User: My target is profilin from Plasmodiophora brassicae, a member of a family of actin-binding proteins. Where does this 72-residue minibinder sit on it?

Target: MLPGVVCGAETRVGRALDAAADLRAELSSIAVIDGAQVVAGTVEPSPAEVDSILALFQDRDEAMVNGIAFAGNRFDTHRFYPDAGLVYGRRGDSNSGEGVCVHRVRGADGGGGGRVLLVVFTYALPTLSARAIPLVQKFAQANLVH

Starting binder: MSEELKEFERKLEKVETIMEVDHLLFDIQREQSEELVQKGIKSTEGVDAGNVKAFLSALKKAAQKVIEKLAQ

Computed backbone of the complex, before any changes:
């Protein structure tokens, strides 16, 4: 079943997510966060989850210890690549679990430079991080960077 | 690139979980992309970018076979 846009569907970002059926078919969930605001998504992370996601890139040790909380689930952080704007991990069984990634989109333009957008998304087998992350990066580059 | 694929296949023989396969694939994919950027090569252009794409495609094929085995 293809996850539908349930938050921010009327926004430009929400319409872009809605149009990206091929991307959404690869994912379990996806949300776009601008500042402390969820702009659009197929799920809506809680305010506490948004705050934690915003903080992920500030300290490697904290990110590795605290993990990633999203859509009611906690994931263990496995990789921390701040230069690429990526933090990703997994939850559940090593052969059947679910992946998560938070992608920090540099150069996003909400009317001025220096604005930070985050895209957080999950995926399950058969989709791996090596597949999901480039697809989301491509979506972000095409739709979230001006 | 042939020797790098053989080394990847040897690493795949040692993994016990799909999680480990995912980590190996993504780490190599990220390393290849960083090399292109350091050389000033856009990821979608030129012979070097094409060689990287072919290499990554071969890695993904090898990994898929292992994933199917581990998922049984």
């Amino acid at each position: 079943m293809l996850p539908g846009v349930v938050c921010g569907a009327e926004t430009r970002v929400g319409r872009a997510l809605d149009a990206a059926a091929d991307l959404r078919a690869e994912l379990s969930s996806i949300a776009v966060i601008d500042g402390a605001q969820v702009v659009a998504g197929t799920v809506e992370p809680s305010p506490a989850e948004v705050d934690s996601i915003l903080a992920l890139f500030q300290d490697r040790d904290e990110a590795m210890v605290n993990g990633i909380a999203f859509a009611g689930n906690r994931f263990d952080t496995h990789r921390f690549y701040p230069d690429a704007g990526l933090v990703y991990g997994r939850r559940g069984d090593s052969n059947s679990g679910e992946g998560v990634c938070v992608h920090r989109v540099r150069g996003a333009d909400g009317g001025g430079g220096g604005r930070v957008l985050l895209v957080v998304f999950t995926y399950a087998l058969p989709t791996l991080s090596a597949r999901a992350i480039p697809l989301v990066q491509k979506f972000a580059q095409a739709n979230l960077v001006h | 690139m042939s020797e790098e694929l053989k080394e990847f296949e040897r690493k795949l023989e040692k993994v016990e979980t799909i999680m480990e396969v995912d980590h190996l694939l993504f780490d190599i994919q990220r390393e290849q992309s960083e090399e292109l950027v350091q050389k000033g090569i856009k990821s979608t252009e030129g012979v070097d970018a094409g060689n990287v794409k072919a290499f990554l495609s071969a890695l993904k094929k090898a990994a898929q076979k292992v994933i199917e085995k581990l998922a049984q």

Advisor: The site spans target strands carrying His78, Arg79, Tyr81, Tyr88 and Arg90, loops carrying Ser94, Asn95, Leu125 and Leu128, and a helix carrying Ser129, Ala130 and Ile133. The binder meets it mainly through helix 2. Every structure and binding effect described here is computed rather than measured. Each trial makes replacements in the binder and is compared with the baseline, the best design so far.

User: The first trial is Asp22Thr. What happens?

Advisor: Asp22, in helix 2, forms a salt bridge with target Arg90, hydrogen-bonds to Ser129 and the Ala130 backbone, and touches Leu128. The replacement is predicted to weaken binding. No reliable bound arrangement emerges, probably because neutral threonine cannot reproduce the charge pairing.

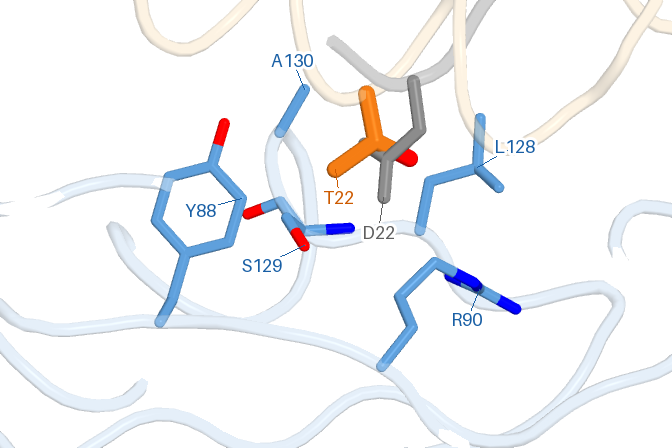
Asp22Thr overlaid on the earlier pose, with the old side chain gray, the new one orange, and target Arg90, Ser129 and Ala130 among the blue residues. Here and below, any dashes link polar atoms that lie close in one sampled model; the text follows the consensus of the predictions, so the two can differ.

User: What about Asp27Asn?

Advisor: Further along helix 2, Asp27 pairs with target Arg79 and hydrogen-bonds to Tyr81. This is a predicted loss, and the binder's placement becomes uncertain. Asparagine has nearly the same shape, which suggests that the negative charge matters.

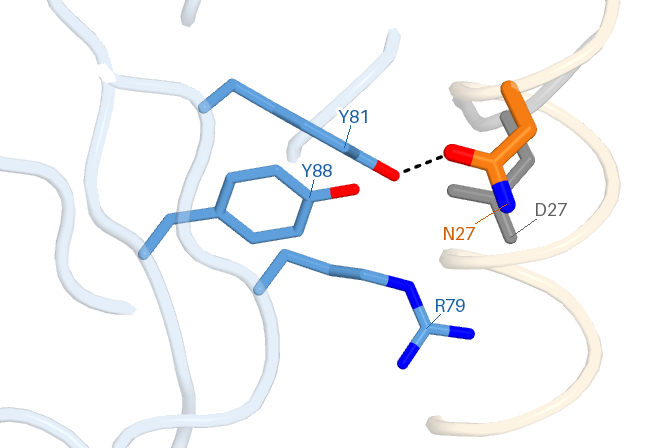
Asp27Asn beside target Arg79, Tyr81 and Tyr88.

User: And Asp22Gly together with Arg30Met?

Advisor: Asp22 holds its polar network around target Arg90, while Arg30, also in helix 2, rests against target Tyr81. The pair is predicted to diminish binding, and leaves no dependable pose. Removing the carboxylate is a plausible cause, but this trial alone cannot separate the replacements.

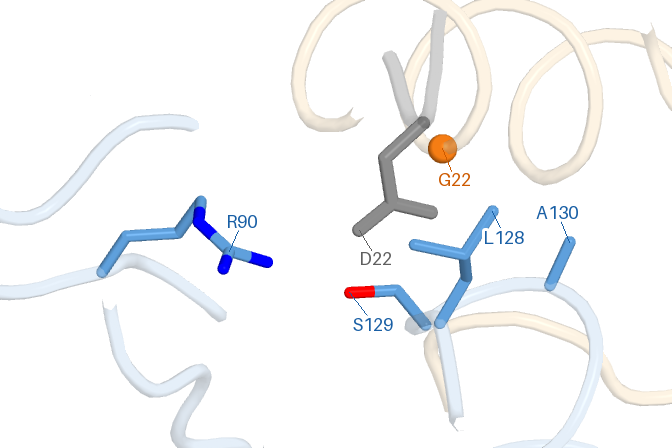
Asp22Gly overlaid on the earlier pose, near target Arg90, Ser129 and Ala130.

User: How does Arg30Ser fare?

Advisor: It shortens the side chain lying against target Tyr81, and the result is a predicted loss. The new contacts are unresolved, but serine is probably too short to cover that aromatic ring.

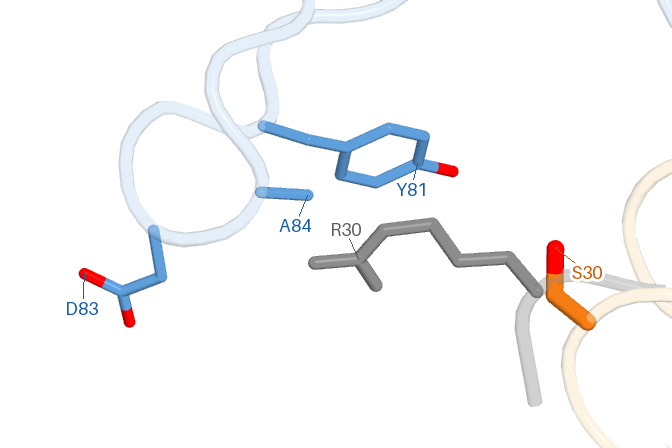
Arg30Ser with target Tyr81, Asp83 and Ala84.

User: What does Arg30Met do alone?

Advisor: Again the arginine against target Tyr81 goes. This replacement is predicted to strengthen binding and enters the baseline. Met30 keeps the Tyr81 contact and also reaches target Leu86, so a long, nonpolar side chain seems to suit this patch. That also points to Asp22Gly as the cause of the earlier pair's loss.

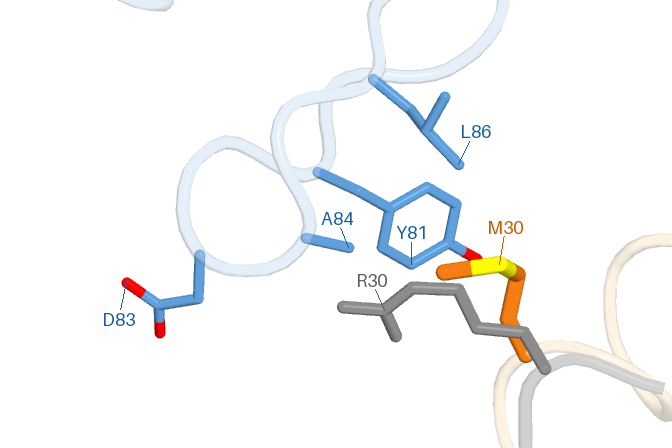
Arg30Met with target Tyr81, Ala84 and Leu86.

User: What about Asp22Ile on that baseline?

Advisor: Asp22 still engages target Arg90, Leu128 and Ser129. Replacing it brings a large predicted loss, with no trustworthy pose. Isoleucine offers neither charge nor side-chain hydrogen bonds. Like threonine and glycine, it probably leaves the carboxylate's partners unsatisfied.

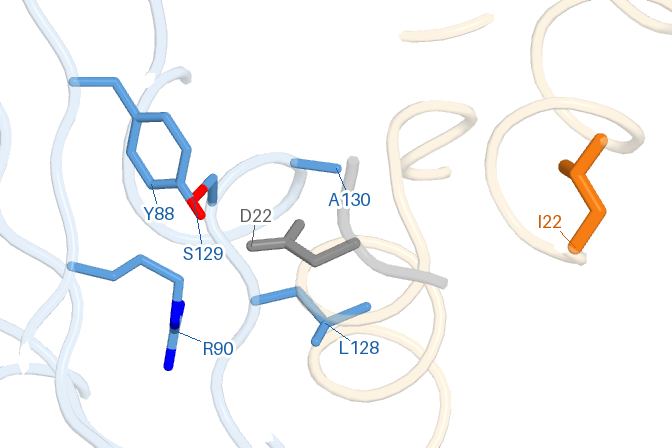
Asp22Ile overlaid on the earlier pose, near target Tyr88, Arg90 and Ser129.

User: What happens with Ile18Asn?

Advisor: Ile18, at the start of helix 2, touches target Asn95 and Leu125, while its backbone hydrogen-bonds to Ser94 and Asn95. The replacement is predicted to boost binding greatly and is carried forward.

Asn18 keeps the Asn95 and Leu125 contacts, loses the Ser94 bond and adds a hydrogen bond to the Asn95 backbone. A polar residue may suit this loop better than a bulky hydrophobic one. Wider changes could contribute too: binder Phe26, Glu34 and Gln38 now reach target Leu86, Pro134 and Ala130, respectively, although binder Leu25 and Ile67 draw away from target Ala130 and Leu128.

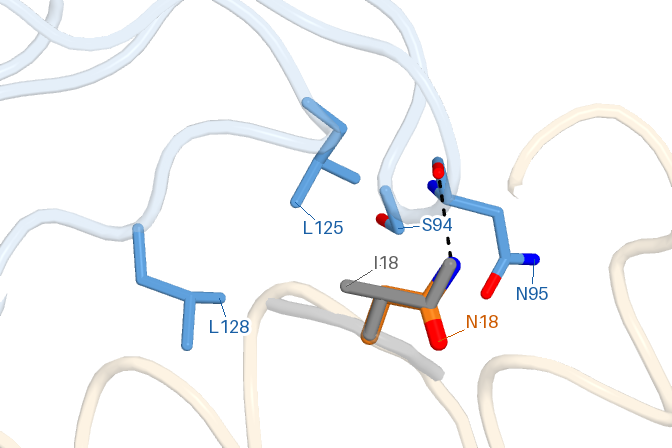
Ile18Asn beside target Ser94, Asn95 and Leu125.

User: And Leu25Phe?

Advisor: Leu25, in helix 2, only grazes target Leu128 and Ala130. Phenylalanine gives a predicted gain and joins the baseline. Its larger ring settles against Leu128, probably filling space that leucine leaves open. The gain comes despite binder Phe26 losing contact with target Leu86 and Tyr88, and binder Ile41 with target Arg131.

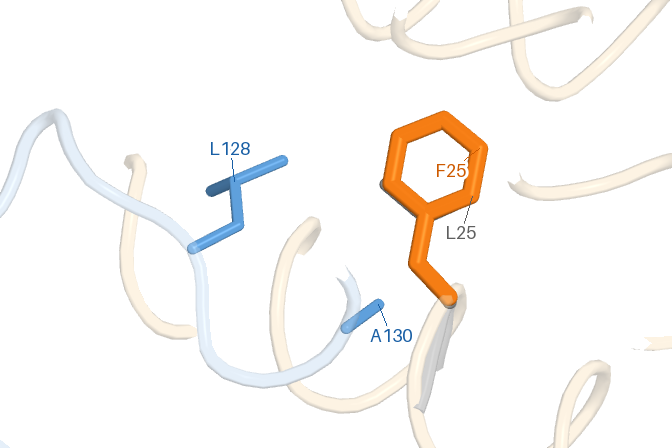
Leu25Phe with target Leu128 and Ala130.

User: What does His23Val do?

Advisor: His23, in helix 2, hydrogen-bonds to target His78 and Tyr88 and lies against both, as well as Arg79. Valine is predicted to weaken binding sharply. The binder cannot be placed reliably, plausibly because a short, nonpolar branch supplies neither the ring's reach nor its hydrogen bonds.

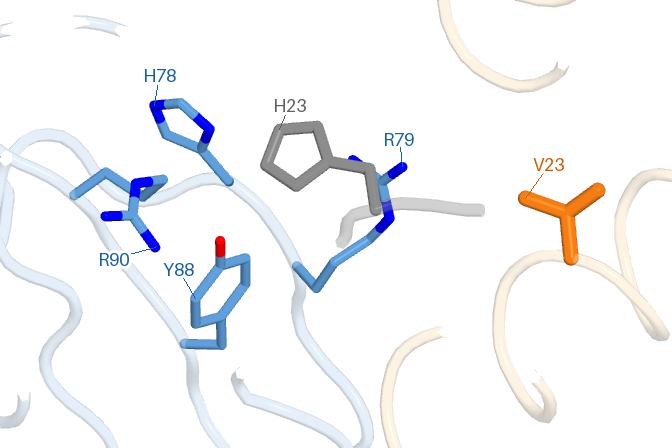
His23Val overlaid on the earlier pose, near target His78, Arg79 and Tyr88.

User: How about Phe26Tyr?

Advisor: Phe26 projects from helix 2 against target Arg79, Tyr81 and Ile133. Adding a hydroxyl causes a large predicted loss. There is no dependable pose to explain it, though the hydroxyl may lack room or a hydrogen-bonding partner.

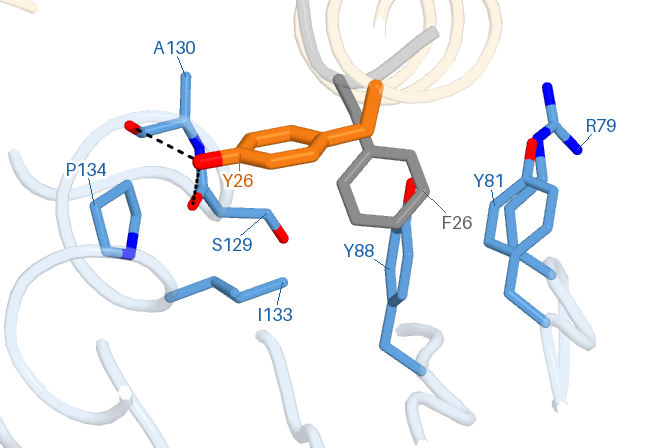
Phe26Tyr among target Arg79, Tyr81, Tyr88 and Ile133.

User: What comes of combining Asn18Gly and Ile41Leu?

Advisor: Asn18 bonds to target Asn95 and touches Leu125, while Ile41, in helix 3, contacts target Leu128 and Ala130. Together the replacements are predicted to strengthen binding, and both enter the baseline.

Gly18 retains only the backbone hydrogen bond to Asn95, and Leu41 only the Ala130 contact. Binder Phe26 gains contact with target Tyr88 and Ser129, while binder Glu34 and Val52 loosen from target Pro134 and Asn95. Helix 2 may sit better as a result, but neither replacement can be credited alone.

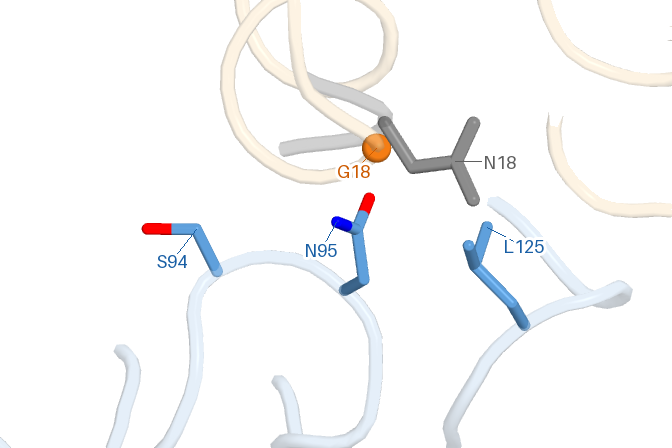
Asn18Gly beside target Ser94, Asn95 and Leu125.

User: What about His23Tyr?

Advisor: His23 nestles against target His78 and Tyr88, hydrogen-bonding to both. Tyrosine is predicted to diminish binding greatly. It keeps the His78 bond, touches target Arg79, Tyr88 and Arg90, and bonds to the Gly89 backbone, but loses the Tyr88 hydrogen bond. Meanwhile binder Phe25 leaves target Leu128, and binder Phe26 leaves target Arg79 and Tyr81 for Leu86 and Ala130. The larger ring seems to make its contacts at its neighbors' expense.

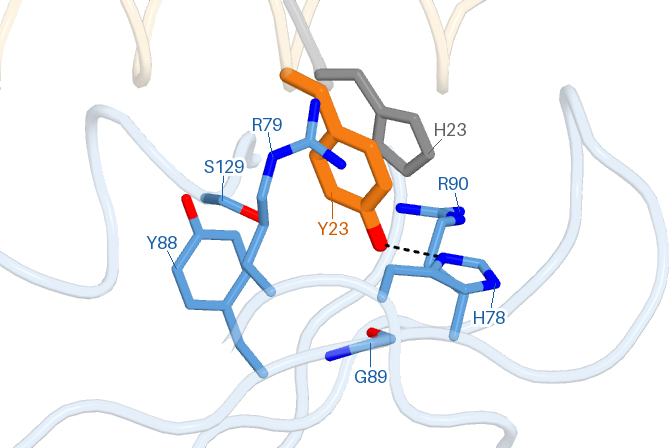
His23Tyr with target His78, Arg79, Tyr88, Gly89 and Arg90.

User: And Phe55Asp?

Advisor: Phe55, in helix 4, leans on target Pro126. The predicted loss is large. Aspartate finds no lasting target contact, and binder His23, Gln29 and Glu31 lose hydrogen bonds to target Tyr88, Ala130 and Tyr81, respectively. Exchanging a hydrophobic ring for a charge may disturb the support behind helix 2.

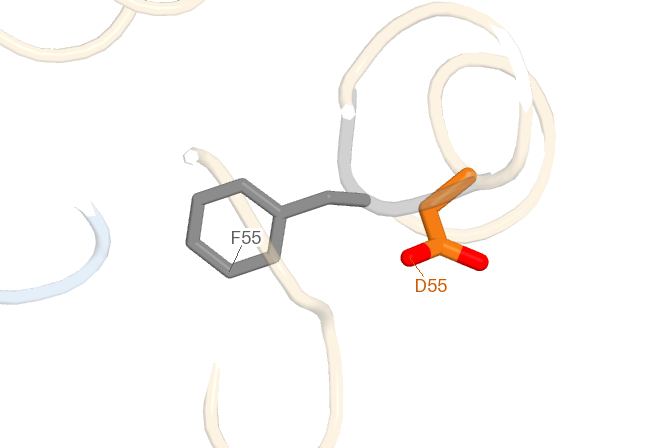
Phe55Asp with the old binder overlaid on the new pose and no target residue near enough to draw.

User: How does Thr17Asn fare?

Advisor: Thr17, in the loop before helix 2, touches target Ser94. Asparagine is predicted to weaken binding severely, and the pose becomes uncertain. That contact alone does not explain the effect; threonine might also help shape the start of the helix.

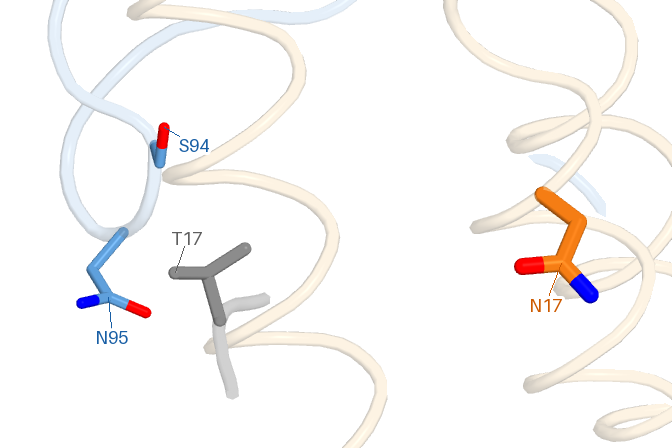
Thr17Asn overlaid on the earlier pose, near target Ser94 and Asn95.

User: What happens with Glu34Ile?

Advisor: Glu34, in helix 3, just brushes target Pro134. The trial gives a large predicted loss, without a reliable bound arrangement. So faint a contact offers little explanation, but branched, nonpolar isoleucine might unsettle the binder's own helix.

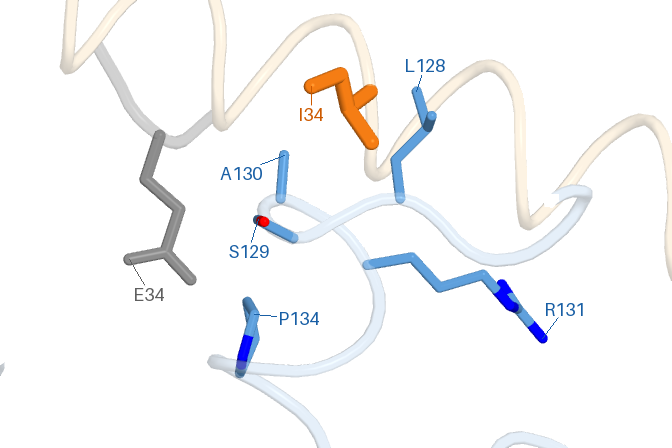
Glu34Ile overlaid on the earlier pose, near target Ala130, Arg131 and Pro134.

User: What about Val52Ala with Leu59Phe?

Advisor: Both lie in helix 4, where Val52 skims target Asn95 and Leu59 rests on target Leu128. The combination is predicted to diminish binding substantially. Ala52 meets Asn95, but Phe59 holds no consistent target contact. New contacts appear around the start of helix 2, yet binder Gln29 and Glu31 lose their hydrogen bonds to target Ala130 and Tyr81. The helices may shift against each other, though neither replacement can be singled out.

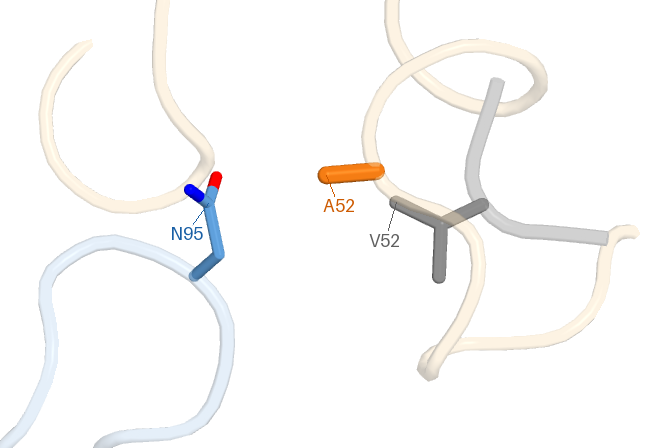
Val52Ala beside target Asn95.

User: And Gln29Asp?

Advisor: Gln29, in helix 2, touches target Ala130 and hydrogen-bonds to its backbone. A large predicted loss follows. Asp29 hardly reaches Ala130, binder Gln38 loses its bond there too, and binder Val21 and Leu41 meet target Leu128 in place of binder Leu59. Aspartate is shorter and lacks glutamine's hydrogen-bond donor, which probably makes it a poor partner for this backbone.

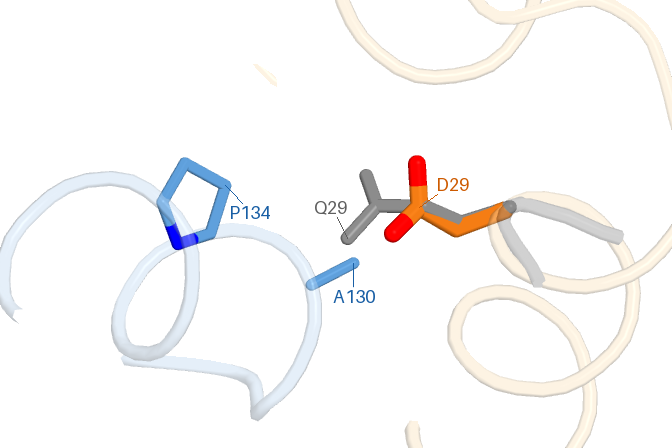
Gln29Asp with target Ala130 and Pro134.

User: Which design is best overall?

Advisor: The design carrying Ile18Gly, Leu25Phe, Arg30Met and Ile41Leu relative to the start. It shows a large predicted gain over that starting binder, and its interface is modelled with confidence.

Final binder: MSEELKEFERKLEKVETGMEVDHLFFDIQMEQSEELVQKGLKSTEGVDAGNVKAFLSALKKAAQKVIEKLAQ

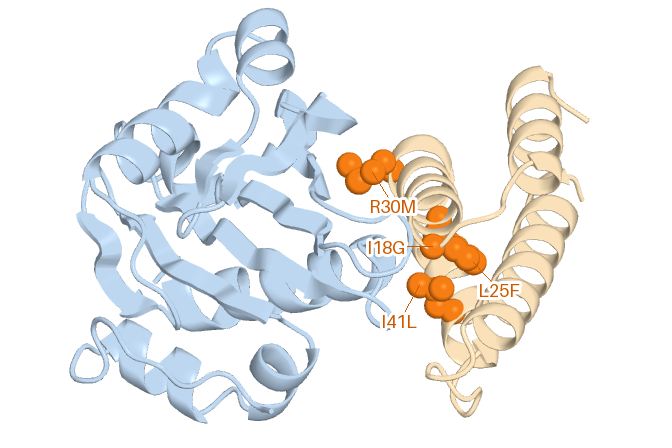
The final complex, with the target pale blue, the binder pale orange and side chains differing from the start as orange spheres.

User: What does this target want from a binder?

Advisor: The predictions favor a helix 2 with closely matched polar anchors: negative Asp22 for target Arg90 and Ser129, negative Asp27 for target Arg79, His23 for target His78 and Tyr88, and Gln29 long enough to reach the target's Ala130 backbone.

Around these they favor nonpolar side chains: Phe25 against target Leu128, Phe26 among target Tyr81, Tyr88 and Ile133, and Met30 across target Tyr81 and Leu86, supported by Phe55 against target Pro126. Beside the target's Ser94 and Asn95, they favor Thr17 followed by asparagine or glycine at binder position 18, with glycine assessed only alongside Leu41.

They disfavor neutralizing the aspartates, swapping His23 for valine or tyrosine, adding a hydroxyl to Phe26, putting short polar residues at binder positions 29 or 30, and placing a negative charge at 55. They also favor keeping Glu34 and the Val52 and Leu59 pair, although these lie outside the main contact helix.